# A nanobody against a DUF5615 domain

The nanobody covered a patch of helices, short strands and connecting loops on its target, a DUF5615 domain-containing protein from Bacteroidota. Hydrophobic and charged side chains lay close together on this surface.

Target sequence: MPKPDDYSFVADENFDFAVVKQLRAKGFSVLAIAESFSSIPDPQVLQIAVDRQSILLTEDKDFGELVHRLRMAHCGILLVRLLKMDSAEKSERVIDVIMSQGNELVNSFSVLSNEQLRIRPAK

Starting nanobody: QVQLVESGGGLVQAGGSLRLSCAASGSTSSIWLMGWYRQAPGKQRELVAAIFKSGATIYADSVKGRFTISRGNAKNTVYLQMNSLSVEDTAVYYCAAIVNLLVDRIDDAKNVDYWGQGTQVTVSS

Predicted structure:
Amino acid sequence: MPKPDDYSFVADENFDFAVVKQLRAKGFSVLAIAESFSSIPDPQVLQIAVDRQSILLTEDKDFGELVHRLRMAHCGILLVRLLKMDSAEKSERVIDVIMSQGNELVNSFSVLSNEQLRIRPAK
Amino acid sequence: QVQLVESGGGLVQAGGSLRLSCAASGSTSSIWLMGWYRQAPGKQRELVAAIFKSGATIYADSVKGRFTISRGNAKNTVYLQMNSLSVEDTAVYYCAAIVNLLVDRIDDAKNVDYWGQGTQVTVSS
Repeated sequence: MPKPDDYSFVADENFDFAVVKQLRAKGFSVLAIAESFSSIPDPQVLQIAVDRQSILLTEDKDFGELVHRLRMAHCGILLVRLLKMDSAEKSERVIDVIMSQGNELVNSFSVLSNEQLRIRPAK
Repeated sequence: QVQLVESGGGLVQAGGSLRLSCAASGSTSSIWLMGWYRQAPGKQRELVAAIFKSGATIYADSVKGRFTISRGNAKNTVYLQMNSLSVEDTAVYYCAAIVNLLVDRIDDAKNVDYWGQGTQVTVSS
């Protein structure tokens, strides 16, 4: 199982905070933008994650444009698209993915949907 | 192994401006965040503004729009431009640096790895 020191995370402003709390309860480091600062533009959030060498946790699909069209650097992005799911279920699904696939999320653009986890490694 | 030296504090009238500087020396390549915290009498030390290695910036709500953090050309110097000052801005201002990549909250002063000596800013009415 991944150890807490193996990965760190940045959660963007609108990311489900229940998931942040559960990750921290497992010992993972998460810098949550919403706790300290609001209204940070998406490019800056991504830059913060890179500066911290962290995987970005987000529910905002617009990060796809930043990475794929605008070619912004990243250390991994997990885009969570879990529809019609309460925070407890969402937390369980995200934790399961990180615990089972954490190494594959690093430097990858990954999408977690109700049906599957798609991992897209950097080129 | 990082040393931080602040300068630029002083006495200023309300509505005025001041510019603080912080020079970092030593093992500065490991710093991923530099910033300014302040401590008013009887209060806890609070985050004012921070600048990340990439140049991204963040501000406390109380100073947003009035203060600007920036980095000098040499990148080991950080500035805090403070405009439209009021008496509520009176405090000792501390330069700070974080090297620990596992910090969860940068607004918590306990997570700062290195502090400067502090510089007094006093705003008179």

All structures and outcomes here were computed, and none was checked by experiment. Each step mutated the template, meaning the best design so far, and was compared with it. Numbering is sequential along each chain, without an antibody scheme.

## CDR3 along the target's strand

Step 1 changed leucine 102 to arginine and aspartate 104 to asparagine. Both old residues had contacted the target's Ser29, while Asp104 also touched its Val30 and salt-bridged its Arg24. With this pair, the binder was predicted to hold the target more tightly, and it became the template. Arg102 added a salt bridge to target Asp5 and hydrogen bonds to nearby backbone. Asn104 lost its salt bridge but still hydrogen-bonded to Val30's backbone. The added reach may have helped, though neither mutation could be credited alone.

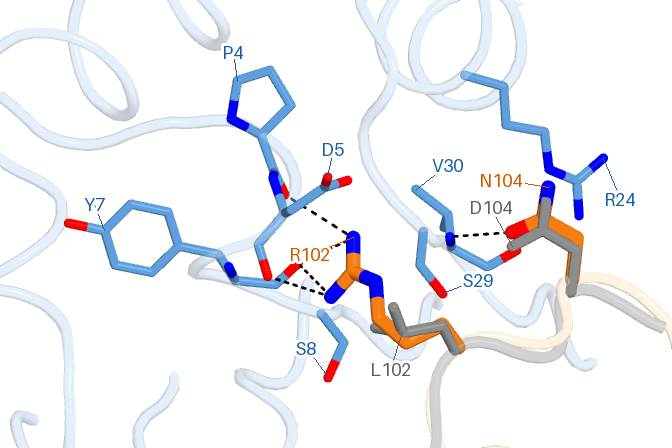
Leucine 102 to arginine and aspartate 104 to asparagine (old side chains gray, new orange) near target Asp5, Arg24 and Ser29 (blue). In every panel, a dashed line is a polar contact in that particular model; the text counts only contacts that most of the models share.

Step 2 changed arginine 102 to leucine and asparagine 104 to proline, replacing residues that touched target Asp5, Arg24 and Val30. The predicted binding verdict was strongly unfavorable. Leu102 kept only target Ser29, and Pro104 merely grazed the surface. Proline cannot donate a hydrogen bond and restricts the backbone, making it the likelier cause.

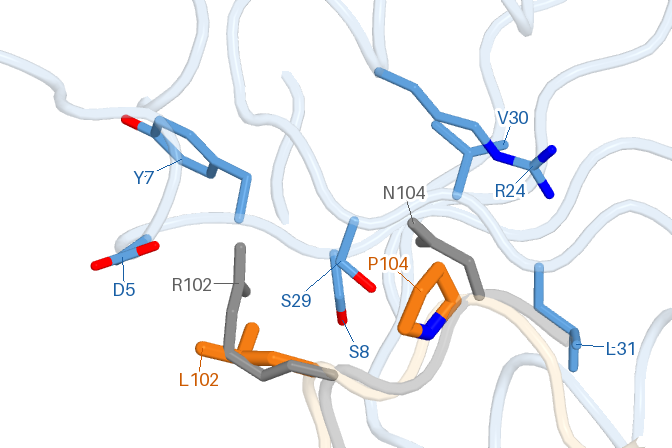
Arginine 102 to leucine and asparagine 104 to proline near target Arg24, Ser29 and Val30.

## Around the target's helix

Step 3 changed alanine 56 to valine in CDR2 and isoleucine 98 to leucine in CDR3. Ala56 had only brushed target Gln44, Gln47 and Ile48, and Ile98 had no consistent contact. The computed effect was favorable, and both mutations were carried forward. Val56 now nestled against all three helix residues, while Leu98 still lacked a lasting contact. Valine's extra methyl groups probably filled a gap, although an indirect contribution from Leu98 remained possible.

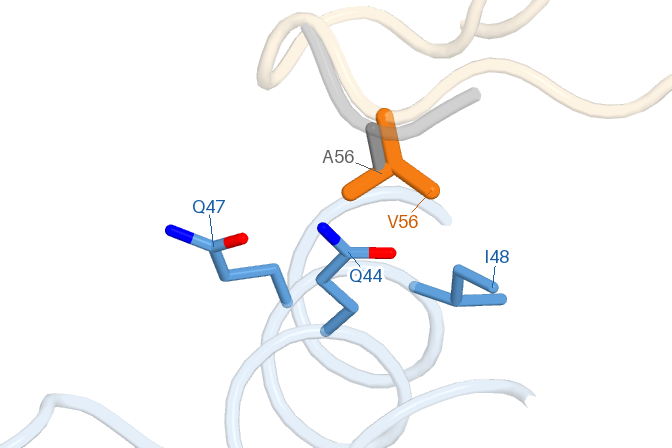
Alanine 56 to valine beside target Gln44, Gln47 and Ile48.

Step 4 changed tryptophan 32 to glutamine in CDR1 and isoleucine 58 to aspartate in CDR2. The old residues had rested on target Arg52 and Phe37, respectively. When these were introduced, the modelled complex was much weaker. Gln32 only skimmed target Asp51, Asp58 stayed against Phe37, and several nearby contacts disappeared. Losing an aromatic face beside arginine and putting a charge against phenylalanine could both have been costly.

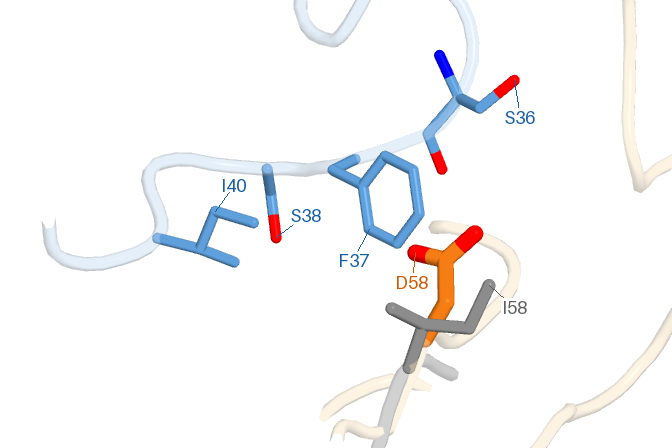
Isoleucine 58 to aspartate near target Phe37 and Ile40.

Step 5 changed leucine 101 to lysine in CDR3. Leu101 had leaned on target Arg52 and Gln53, with a backbone hydrogen bond to Arg52. In this variant the predicted interaction was preserved, and the template stayed. Lys101 kept the Arg52 contacts and hydrogen-bonded to Gln53, its long aliphatic stem plausibly standing in for leucine.

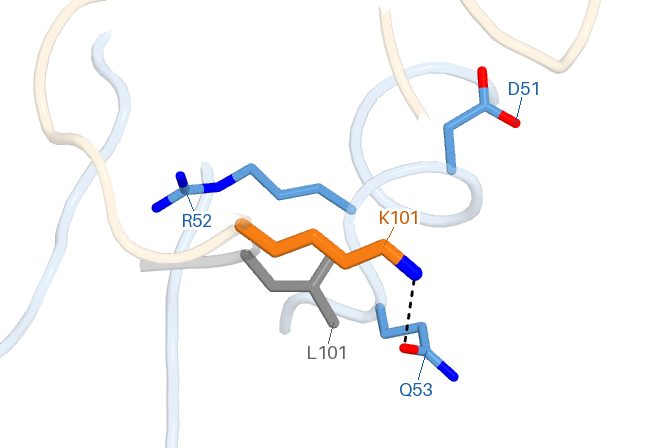
Leucine 101 to lysine beside target Arg52 and Gln53.

Step 6 combined leucine 101 to lysine with lysine 53 to arginine in CDR2, where Lys53 had lain against target Asp51. This binder was expected to bind about as well as the template, which was retained. Lys101 behaved as before, and Arg53 hardly reached Asp51, suggesting that close packing there mattered little.

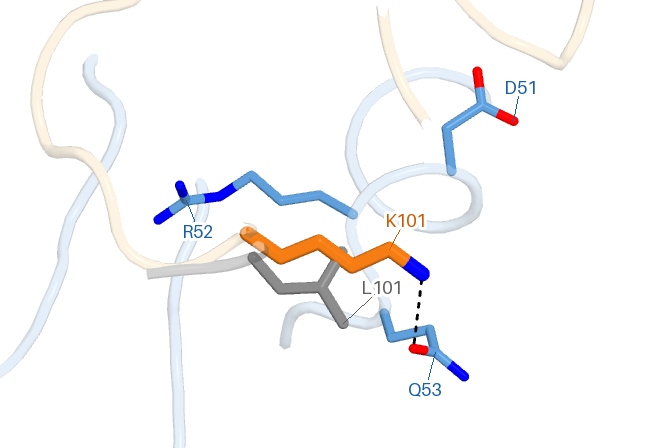
Leucine 101 to lysine near target Asp51, Arg52 and Gln53.

## The strand and neighboring hydrophobic patch

Step 7 changed asparagine 100 to threonine and asparagine 104 to aspartate in CDR3. Asn100 had no regular partner, while Asn104 touched target Arg24, Ser29 and Val30. The computed verdict was neutral, so neither was kept. Thr100 found no partner either. Asp104 retained the hydrogen bonds and restored the Arg24 salt bridge, but binder residues 102 and 103 lost backbone bonds to Ser29, perhaps offsetting it.

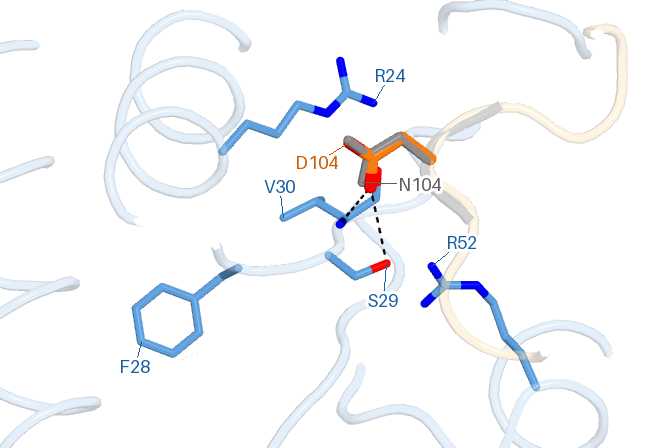
Asparagine 104 to aspartate beside target Arg24, Ser29 and Val30.

Step 8 changed phenylalanine 52 to tryptophan in CDR2, where Phe52 had sat against target Phe37 and Ile48. The predicted effect on binding was unfavorable. Trp52 kept Ile48 and reached target Leu31, Asp51 and Arg52, but left Phe37. The larger ring probably fitted this patch less well, despite touching more of the target.

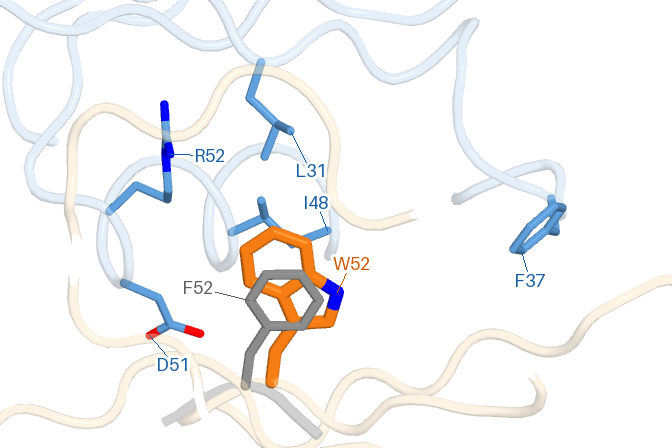
Phenylalanine 52 to tryptophan among target Leu31, Phe37 and Ile48.

Step 9 changed lysine 53 to arginine and, in CDR3, isoleucine 106 to leucine. The old residues had contacted target Asp51 and Phe37, respectively. With both introduced, the modelled complex was about as tight, and the template stood. Arg53 again scarcely met Asp51, while Leu106 still covered Phe37, as seemed reasonable for a similarly sized hydrophobic residue.

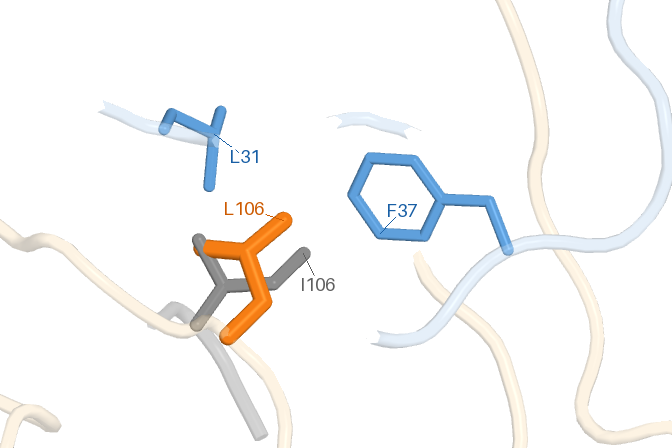
Isoleucine 106 to leucine beside target Leu31 and Phe37.

Step 10 changed arginine 102 to leucine alone. Arg102 had hydrogen-bonded to the backbone of target Asp5 and Tyr7, and through its own backbone to target Ser29. The predicted interaction was preserved, leaving the template unchanged. Leu102 rested against Asp5 and Ser29 and kept the Ser29 bond. Arginine thus seemed dispensable here, which further implicated proline in step 2.

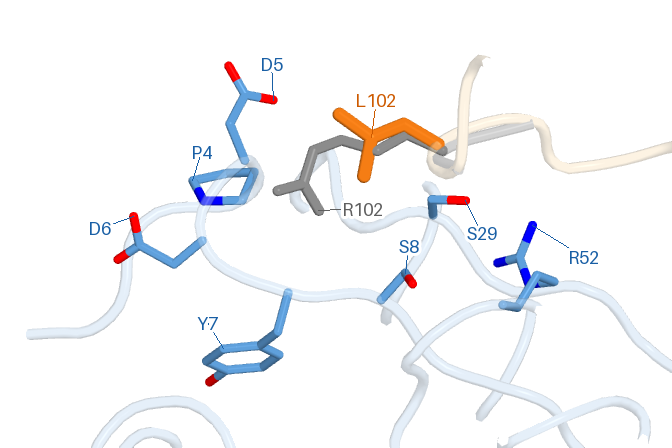
Arginine 102 to leucine near target Asp5, Tyr7 and Ser29.

## CDR1 and CDR2 on the helix

Step 11 changed tryptophan 32 to asparagine and phenylalanine 52 to asparagine. Between them, these rings had covered target Arg52, Phe37 and Ile48. This binder was predicted to bind far more loosely. It could not be placed reliably on the target, so its contacts were unknown. Small polar side chains probably could not replace the broad aromatic surfaces.

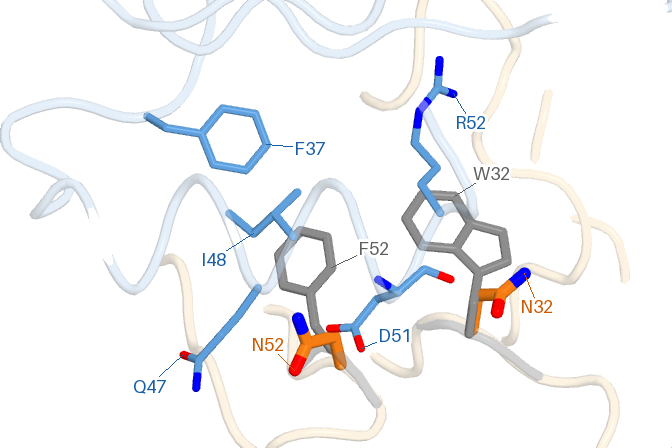
Tryptophan 32 to asparagine and phenylalanine 52 to asparagine, overlaid on the template's pose near target Phe37, Ile48 and Arg52.

Step 12 changed tryptophan 32 to aspartate and valine 56 to leucine. Trp32 had lain on target Arg52, and Val56 on target Gln44, Gln47 and Ile48. The computed verdict was strongly unfavorable, again without a trustworthy binding position. Every replacement of Trp32 had accompanied a large drop, suggesting that its ring mattered, although it was never mutated alone.

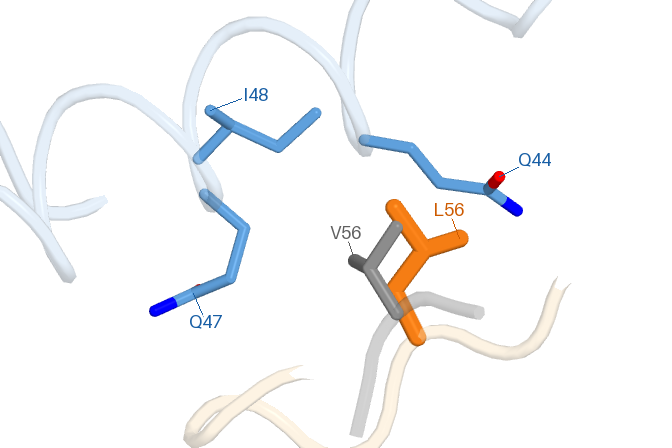
Valine 56 to leucine near target Gln44, Gln47 and Ile48.

## Along the CDR3 contact surface

Step 13 changed lysine 53 to histidine and asparagine 104 to tryptophan. Lys53 had touched target Asp51, while Asn104 hydrogen-bonded to target Ser29 and Val30. The predicted effect was highly unfavorable. His53 made only glancing contact, and Trp104 spread over target Arg24, Ser29, Val30 and Leu31 without those hydrogen bonds. Trading them for bulk was a likely cause, though histidine may have contributed.

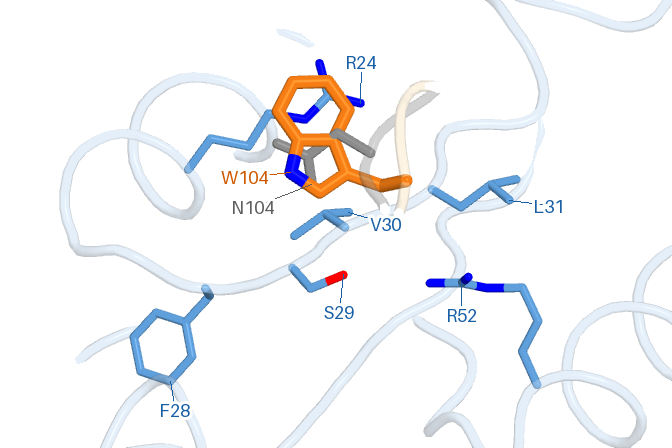
Asparagine 104 to tryptophan beside target Arg24, Ser29, Val30 and Leu31.

Step 14 changed arginine 102 to lysine, replacing the residue that bonded to target Asp5, Tyr7 and Ser29. When lysine was introduced, predicted binding was essentially no different, and arginine stayed. Lys102 lay against target Ser8 and Ser29 and kept the backbone bond to Ser29. A bond that needs no particular side chain may explain this tolerance.

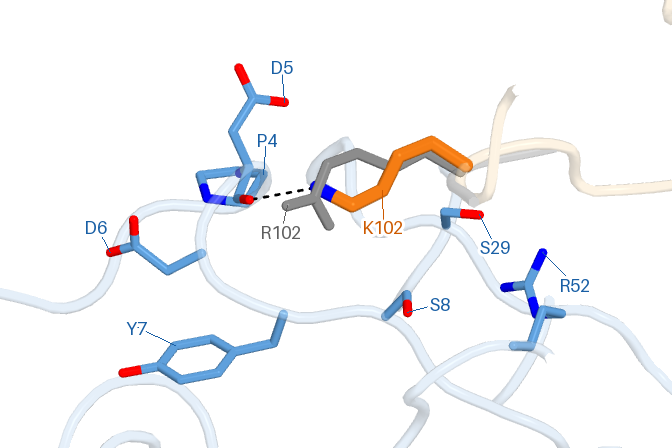
Arginine 102 to lysine near target Asp5, Ser8 and Ser29.

Step 15 changed isoleucine 106 to proline, where Ile106 had touched target Phe37. In this variant the predicted interaction was strengthened, and the mutation was kept. Pro106 contacted target Leu31 as well as Phe37. Its compact ring may have fitted the patch better or steadied the loop. Unlike proline at 104, it replaced a residue that made no hydrogen bond to the target.

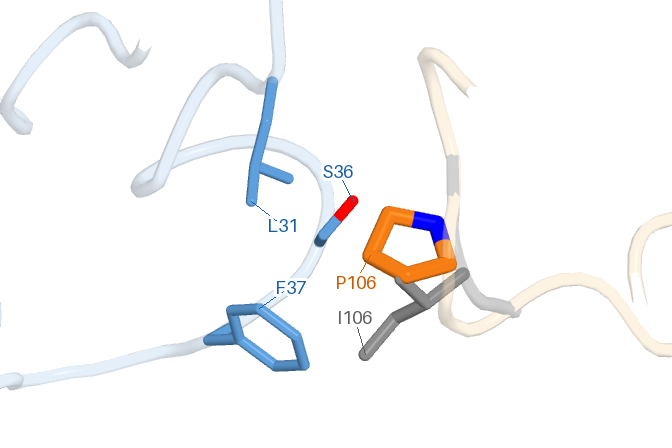
Isoleucine 106 to proline beside target Leu31, Ser36 and Phe37.

## The whole interface

The best design came from step 15 and carried Val56, Leu98, Arg102, Asn104 and Pro106. It was predicted to bind far better than the starting nanobody, with a confidently modelled interface.

Final nanobody: QVQLVESGGGLVQAGGSLRLSCAASGSTSSIWLMGWYRQAPGKQRELVAAIFKSGVTIYADSVKGRFTISRGNAKNTVYLQMNSLSVEDTAVYYCAALVNLRVNRPDDAKNVDYWGQGTQVTVSS

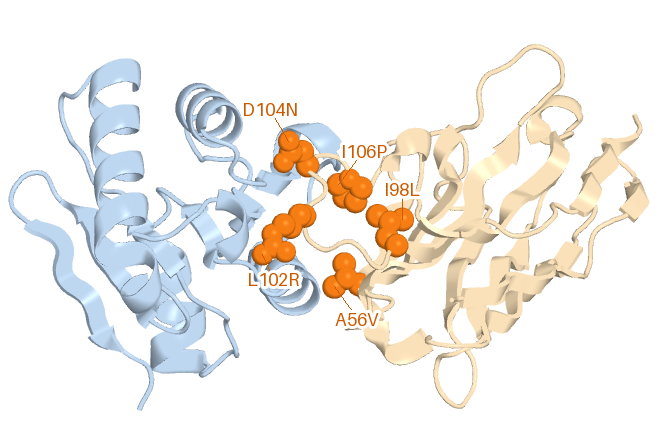
The final complex, with the target pale blue, the binder pale orange and the mutated side chains as orange spheres.

The predictions favored aromatic and hydrophobic packing: binder Trp32 against target Arg52, Phe52 against target Phe37 and Ile48, Val56 on the helix, Ile58 beside target Phe37, and Pro106 on target Leu31 and Phe37. Polar contacts accompanied these, from binder Ser54 to target Asp51, binder Arg105 to target Glu35, and the CDR3 backbone to target Ser29 and Arg52.

At binder position 104, the predictions favored a small hydrogen-bonding residue, asparagine or aspartate. They tolerated lysine or arginine at 53, leucine or lysine at 101, and any of those three at 102. They argued against tryptophan at 52 and, on the less direct evidence of paired mutations, against smaller polar residues at 32 or 52, aspartate at 58, and proline or tryptophan at 104.